# Minibinder against a sigma factor-like helix-turn-helix protein

The target is a sigma factor-like helix-turn-helix DNA-binding protein from Coprobacillaceae.

Target sequence: MDIYRQIVNMGIDQLIDTSSLIQNIKKREMISYMEQCLLHLTQKQKTRIYKYYYQGKTKVSIAKEENVSEGAIRKSLSQSIYQLRKMMYVYLR

Starting design, an 86-residue minibinder: EELSLDELIRRFLIYLDEEEDDEDAEKFRQLAIVILALYREFAEEEDDPELEQFFLQPFLNTIEYYAEEKGLSFEDVLERVLRNAE

Every structure and every binding outcome on this page is computed by a structure prediction model; none has been measured in an assay.

## N-terminal loop and helix 2, near target Glu35

Against the running best, which here is the starting design, Glu2→Tyr with Lys27→Asn and Leu36→Trp likely loses on binding, and by a wide margin. In the starting design, binder Lys27 on helix 2 forms a salt bridge with target Glu35. Leu36, on the same helix, only grazes target Tyr53, and Glu2 in the N-terminal loop has no lasting contact. The model cannot place the mutant reliably, so its new contacts can't be read. Asparagine carries no charge and cannot keep the salt bridge, which may be part of the problem, but the three swaps are not separated. The starting design stays the running best.

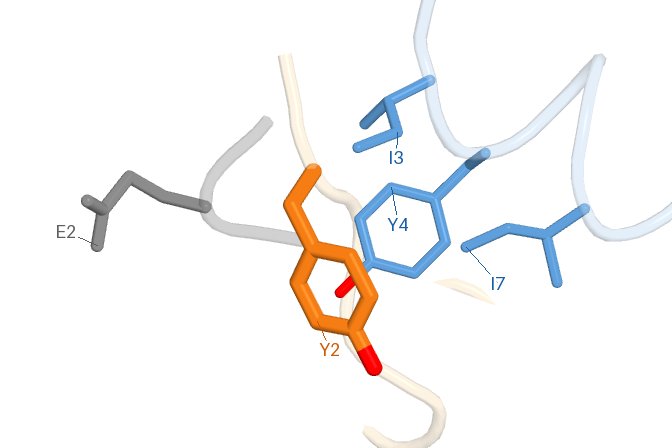
Close-up of Glu2→Tyr, laid onto the earlier design's pose, with target Ile3, Tyr4 and Ile7; the old side chain is gray, the new one orange and the target's residues blue. Only one of the repeated predictions is pictured each time, with dashes for its possible hydrogen bonds; only those that persist from model to model count as bonds in the text.

Variant Leu31→Trp plus Glu68→Gln, scored against the target: no clear change in predicted affinity. Binder Leu31, on helix 2, sits against target Met34 and Leu38. Trp31 keeps Met34, gives up Leu38 and reaches Cys37 and Met88. On helix 3, Glu68 loses its salt bridge with target Arg28, and the neutral Gln68 makes only a slight contact with target Lys27. Elsewhere, binder Glu52 and Leu56 now meet target Ile3, while Val34, Ile35 and Pro58 each lose a hydrophobic contact. The gains and losses may roughly cancel. The mutant is not carried forward.

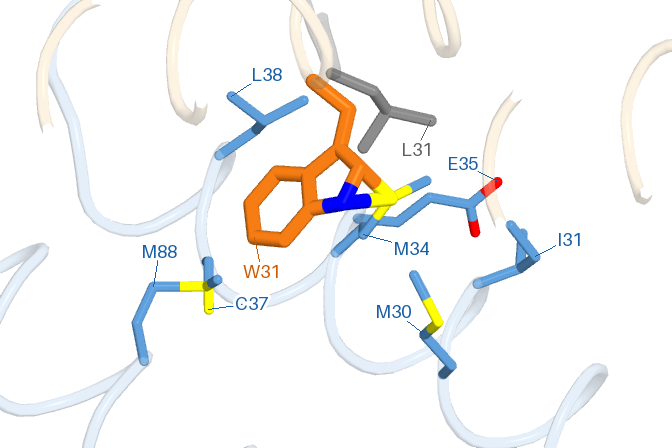
Close-up of Leu31→Trp with target Met30, Ile31, Met34, Glu35, Cys37, Leu38 and Met88.

## Helix 1, near target Tyr54

Seemingly, the predicted affinity of the Arg10→Thr, Asp17→Ser, Thr62→Asn mutant is lower than that of the running best. Two of these positions are on helix 1 and contact target Tyr54: the Arg10 side chain hydrogen-bonds to its backbone, and Asp17 also hydrogen-bonds to this residue. Thr62, on helix 3, lightly touches target Ile31. No trustworthy pose comes back for the mutant. Threonine and serine are shorter and uncharged, so they probably replace the originals poorly, though the contribution of each swap stays unknown. The starting design remains the running best.

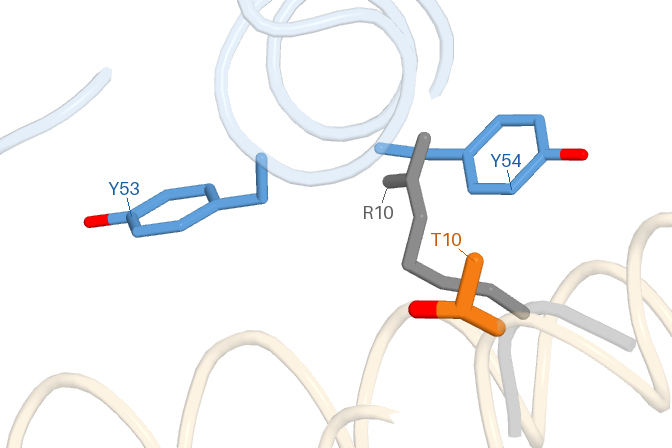
Close-up of Arg10→Thr with target Tyr53 and Tyr54.

## Helix 2, along target Met34, Glu35 and Leu38

Against the running best, Lys27→Arg with Leu31→Tyr likely wins on binding. Arg27 keeps the salt bridge with target Glu35, as expected when one positive side chain replaces another. Position 31 changes more. Leu31 touches target Met34 and Leu38; Tyr31 holds both, adds Ile31 and Glu35, and hydrogen-bonds to Glu35. A tyrosine offers both an aromatic face and a polar hydroxyl, which plausibly suits this mixed patch, although the two swaps are not tested apart. This mutant becomes the running best.

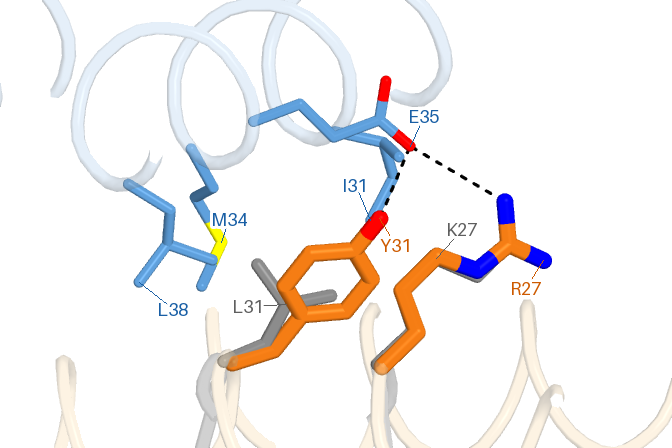
Close-up of Leu31→Tyr and Lys27→Arg with target Ile31, Met34, Glu35 and Leu38.

Variant Arg27→Ile, scored against the target: a loss in predicted affinity. This is a single swap, so the result belongs to position 27. Arg27 has a salt bridge with target Glu35; Ile27 has none and merely brushes target Leu38. Binder Val34 trades target Leu38 for Met34, and Leu3 loses target Tyr4. The likely reason is charge: isoleucine leaves the acidic Glu35 without its partner. The running best keeps Arg27.

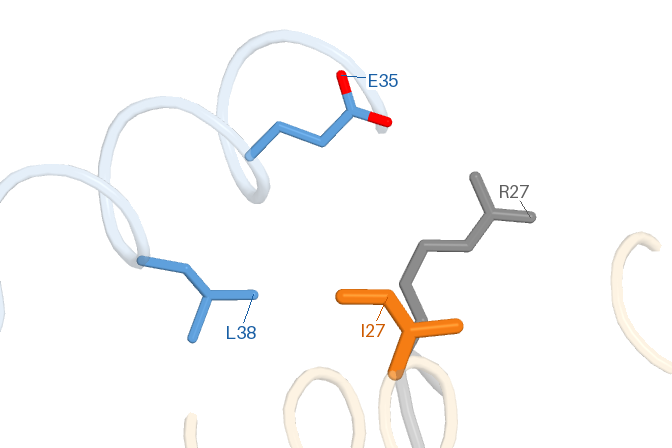
Close-up of Arg27→Ile with target Glu35 and Leu38.

## Helices 1 and 2, around target Tyr54 and Met88

Seemingly, the Leu13→Ile mutant's predicted affinity for the target is higher than that of the running best. Position 13, on helix 1, rests on target Tyr54 both before and after the swap. The new contact comes from elsewhere: binder Leu36, on helix 2, now also meets Tyr54. Leucine and isoleucine are equally greasy and differ only in shape, so a slightly better fit around the tyrosine ring is a reasonable guess, but the contacts don't prove it. Ile13 is carried forward.

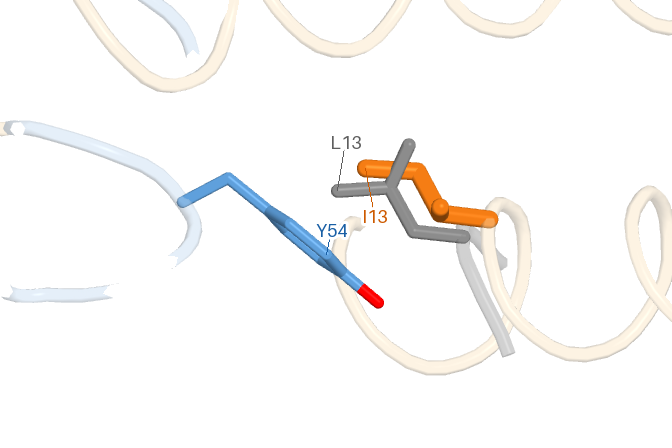
Close-up of Leu13→Ile with target Tyr54.

Against the running best, Leu5→Trp with Arg10→Glu and Leu38→Val likely loses on binding. Trp5, on helix 1, gains target Met10, Ile12 and Leu15, where Leu5 has no lasting contact. Arg10 hydrogen-bonds to the backbone of target Tyr53 and Tyr54; Glu10 only lies against Tyr54. On helix 2, Leu38 covers target Leu84, Arg85 and Met88, and the smaller Val38 loses Arg85. The binder also shifts in its predicted pose. The new tryptophan contacts evidently don't make up for the rest, perhaps because position 10 has its charge reversed, but the blame can't be divided. The running best is unchanged.

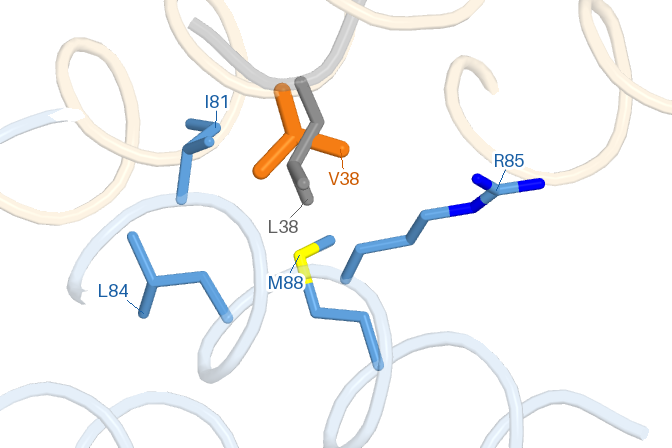
Close-up of Leu38→Val with target Ile81, Leu84, Arg85 and Met88.

## The loop and helices 2 to 4, from target Ile12 to Lys27

Variant Glu2→Lys, Glu44→Leu and Phe74→Ala, scored against the target: a large loss in predicted affinity. In the running best, Phe74 on helix 4 sits against target Ile12. Glu2 just touches target Asp2, and Glu44 on helix 2 has no lasting contact. The mutant's pose is too uncertain to read. Alanine removes a large aromatic side chain, so lost hydrophobic contact at position 74 is one possible cause, with the other two swaps still in play. None of the three is kept.

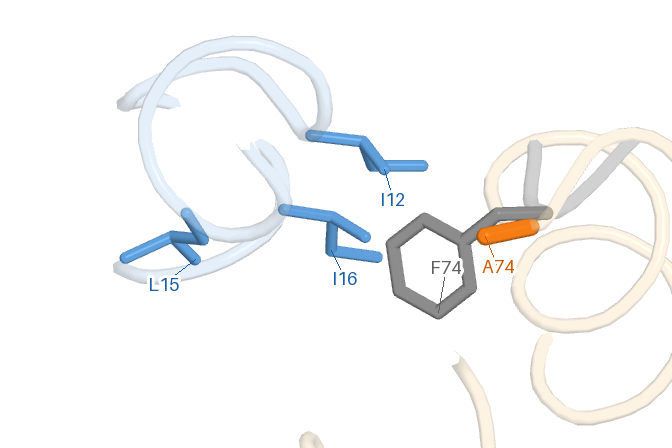
Close-up of Phe74→Ala with target Ile12, Leu15 and Ile16.

Seemingly, the predicted affinity of the Arg10→Asn, Ile33→Met, Glu64→Gln mutant is far lower than that of the running best. Before the swaps, Arg10 hydrogen-bonds to the backbone of target Tyr53 and Tyr54, Ile33 on helix 2 rests on target Tyr50, and Glu64 on helix 3 pairs with target Lys27 through a salt bridge. Afterwards no contact can be assigned with confidence. Two charged side chains become neutral here, which may hurt, but nothing shows which swap matters most. The running best stands.

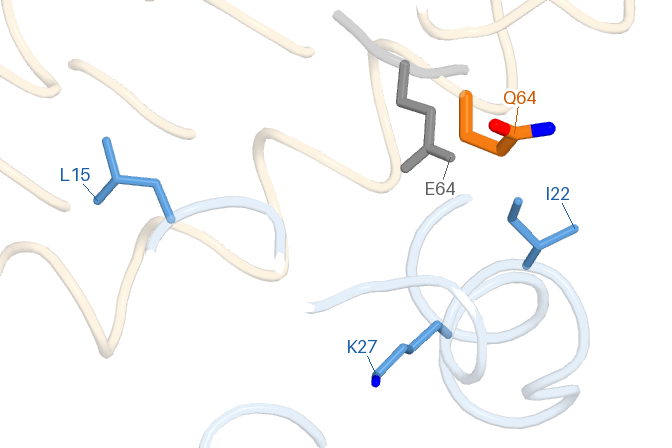
Close-up of Glu64→Gln with target Leu15, Ile22 and Lys27.

Against the running best, Gln30→Glu with Phe54→Lys and Asn61→Asp likely wins on binding. Gln30, on helix 2, touches target Leu38; Glu30 keeps that contact and adds a salt bridge with target Lys46. On helix 3, Asp61 keeps target Lys27 but loses Met30, and Lys54 has only a light hold on target Leu92, where Phe54 packs more fully. Negative charge facing target lysines is the likely benefit, though the swaps arrive together. All three are carried forward.

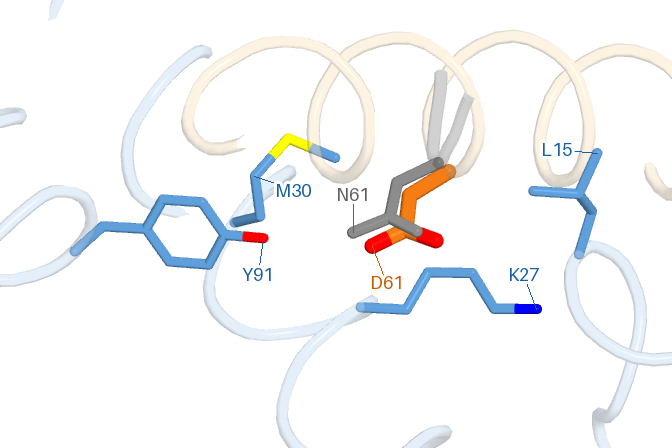
Close-up of Asn61→Asp with target Leu15, Lys27, Met30 and Tyr91.

## Helices 2 and 3, near target Tyr53 and Leu92

Variant Arg40→Trp plus Phe55→Ser, scored against the target: a loss in predicted affinity. Arg40, on helix 2, lies on target Tyr53 and hydrogen-bonds to its backbone; Trp40 keeps the packing but not the hydrogen bond. On helix 3, Phe55 covers target Leu92, while Ser55 has no lasting contact. Binder Pro58 picks up Leu92 instead. A small polar serine is a poor match for a greasy leucine, which may explain part of the loss. The running best is unchanged.

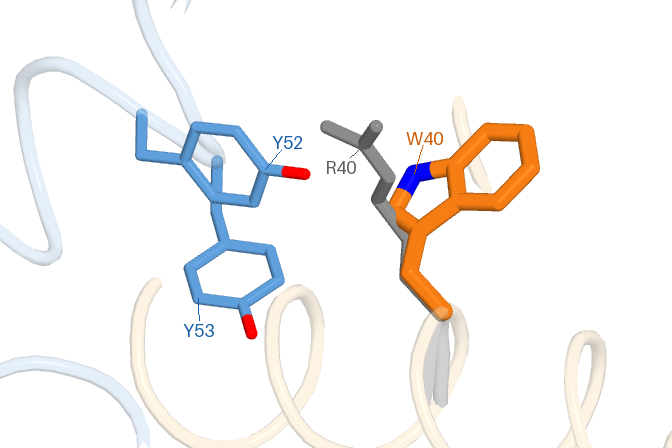
Close-up of Arg40→Trp with target Tyr52 and Tyr53.

## N-terminal loop, near target Asp2

Seemingly, the Glu2→Ile mutant's predicted affinity for the target is about the same as that of the running best. Glu2 makes a faint contact with target Asp2, and Ile2 makes none that lasts. Binder Glu75 also loses target Ile12. Two negative charges have little reason to attract each other, so losing this contact probably costs little. The swap is not carried forward.

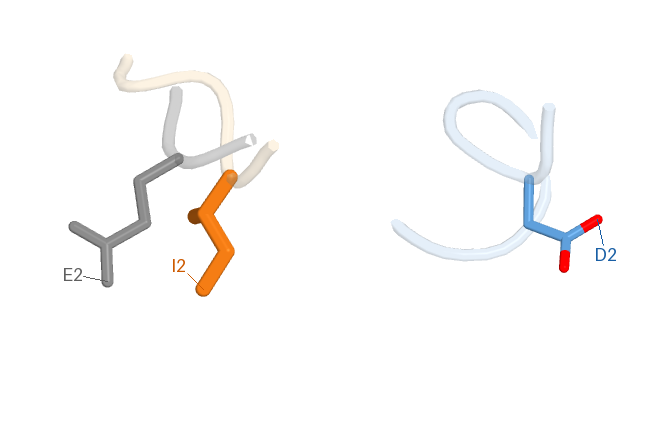
Close-up of Glu2→Ile with target Asp2.

## Helices 1 to 3, from target Tyr53 to Lys27

Against the running best, Arg10→Ala with Ala37→Arg and Phe55→Tyr likely loses on binding, and heavily. Arg10 contacts target Tyr54 and hydrogen-bonds to the backbone of Tyr53 and Tyr54. Ala37, on helix 2, is a small residue against target Tyr53, and Phe55 sits on target Leu92. The mutant has no dependable pose. Arginine is far bulkier than alanine and may not fit at position 37, but the other swaps could contribute as well. The running best stays in place.

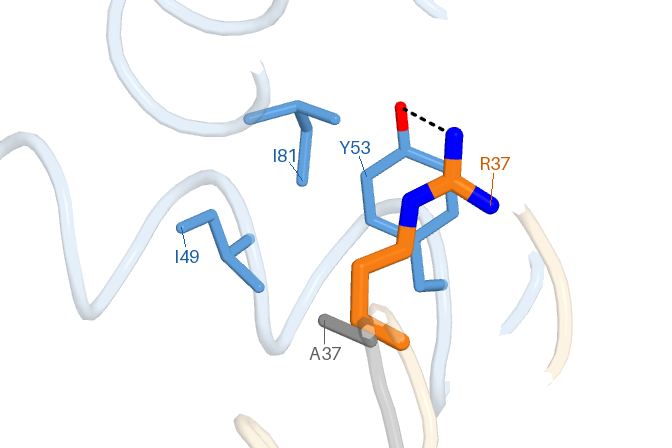
Close-up of Ala37→Arg with target Ile49, Tyr53 and Ile81.

Variant Leu8→Ser, Phe42→Gln and Tyr65→Glu, scored against the target: a gain in predicted affinity. Ser8, on helix 1, keeps only a trace of Leu8's contact with target Ile3. Gln42, on helix 2, lightly touches target Arg85 and Leu92, where Phe42 packs against Arg85. On helix 3, Glu65 keeps target Ile31 and adds a salt bridge with Lys27. Binder Leu38 and Pro58 also gain target Leu92. In exchange, Arg27 loses its salt bridge with target Glu35, and Tyr31 its hydrogen bond there. The new charge pair at Lys27 is the clearest candidate for the gain, without being isolated. This mutant becomes the running best.

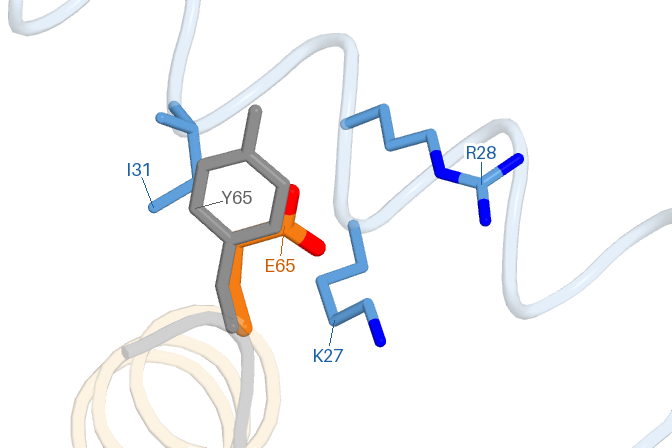
Close-up of Tyr65→Glu with target Lys27, Arg28 and Ile31.

## Position 10, near target Tyr53 and Tyr54

Seemingly, the Arg10→Lys mutant's predicted affinity for the target is about the same as that of the running best. Lys10 still lies against target Tyr54 but no longer hydrogen-bonds to the backbone of Tyr53 and Tyr54. Binder Glu64 also loses its packing on target Lys27. Lysine is long and positive like arginine, which may be enough here. Arg10 stays in the running best.

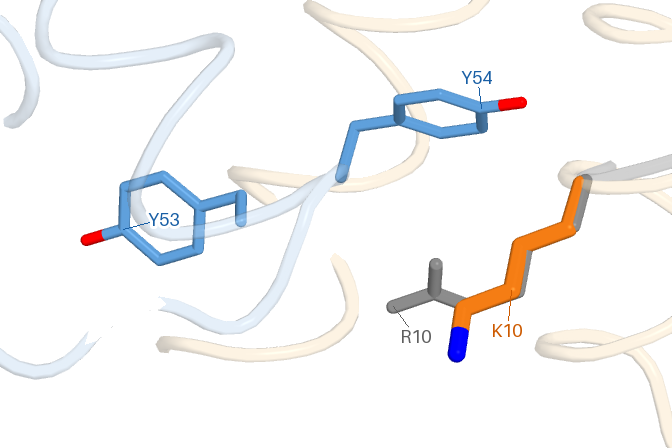
Close-up of Arg10→Lys with target Tyr53 and Tyr54.

## The N-terminus and helix 3, near target Lys27

Against the running best, Glu1→Ser with Glu2→Pro and Glu64→Ser likely ties on binding. Position 1 has no lasting contact before or after. Glu2 touches target Asp2, and Pro2 barely meets Asp2 and Met1. Ser64 replaces the salt bridge with target Lys27 by a hydrogen bond. Lys27 still has acidic binder residues nearby, which may soften the change. The mutant is not carried forward.

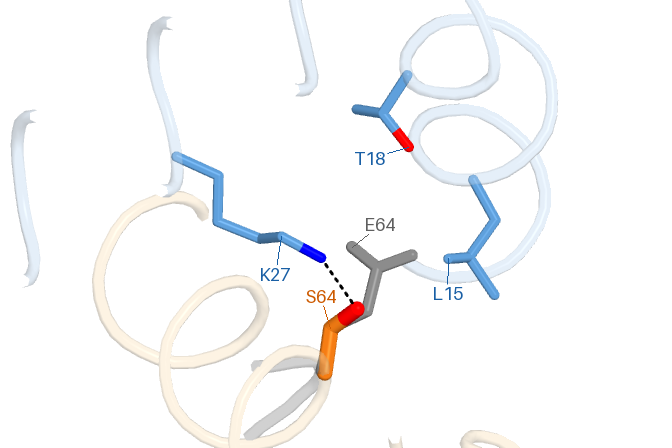
Close-up of Glu64→Ser with target Leu15, Thr18 and Lys27.

## Helix 2, near target Ile31

Variant Phe28→Gly, scored against the target: a large loss in predicted affinity. Phe28 has only a marginal contact with target Ile31, so the interface alone doesn't explain the size of the drop. The mutant's pose is not reliable either. Glycine has no side chain and makes helices more flexible, so the swap may well disturb the binder's own fold. Phe28 stays.

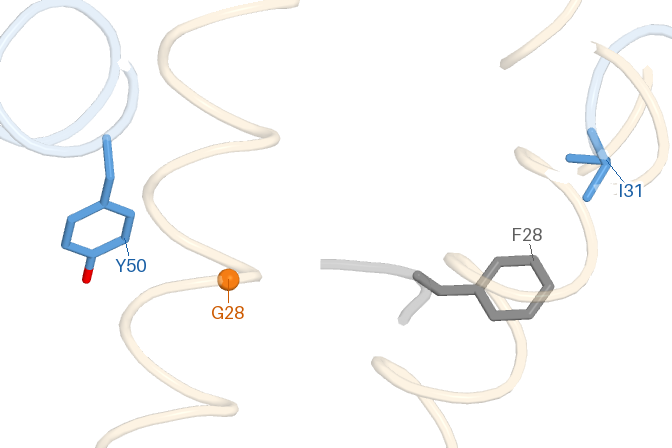
Close-up of Phe28→Gly, laid onto the earlier design's pose, with target Ile31 and Tyr50.

## The overall best design

The overall best is the mutant that brings in Ser8, Gln42 and Glu65, on top of Arg27, Tyr31, Ile13, Glu30, Lys54 and Asp61 from earlier rounds. Its predicted affinity is far higher than the starting design's, and its modelled interface is confident.

Final design: EELSLDESIRRFIIYLDEEEDDEDAERFREYAIVILALYREQAEEEDDPELEQKFLQPFLDTIEEYAEEKGLSFEDVLERVLRNAE

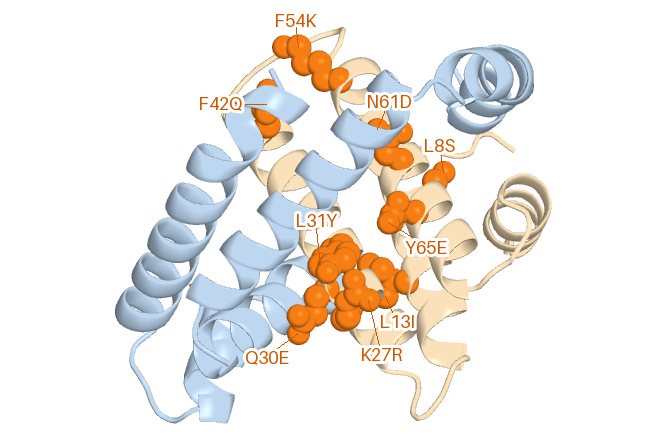
The whole final complex, with the target in pale blue, the binder in pale orange and the side chains that differ from the start as orange spheres.

## What this target wants from a binder

The predictions favor a greasy helix 2 with charges around it. Leu38 covers target Leu84, Arg85, Met88 and Leu92, Val34 and Ile35 reach Met34, and Tyr31 spans Ile31 to Leu38. Trp31 came out level with leucine in a paired test, so the case is for tyrosine rather than for any large aromatic.

Around target Lys27, Arg28 and Lys46, acidic side chains fit best: Glu30, Asp61, Glu64, Glu65 and Glu68. No single one is proven essential, and Ser64 is tolerated in the final background. Position 27 favors a positive residue over isoleucine, although its salt bridge with target Glu35 is absent from the final pose.

Near target Tyr53 and Tyr54, position 13 favors isoleucine, and position 10 accepts arginine or lysine. Threonine, glutamate, asparagine and alanine at position 10 all appear in losing mutants, but always with other swaps. Keeping a small residue at 37 and an aromatic one at 55 is prudent on similarly mixed evidence. Position 2 looks forgiving, since isoleucine alone changes little.

The clearest single-swap warnings are Arg27→Ile and Phe28→Gly. The second is a reminder that a residue with little contact of its own can still matter greatly to the prediction.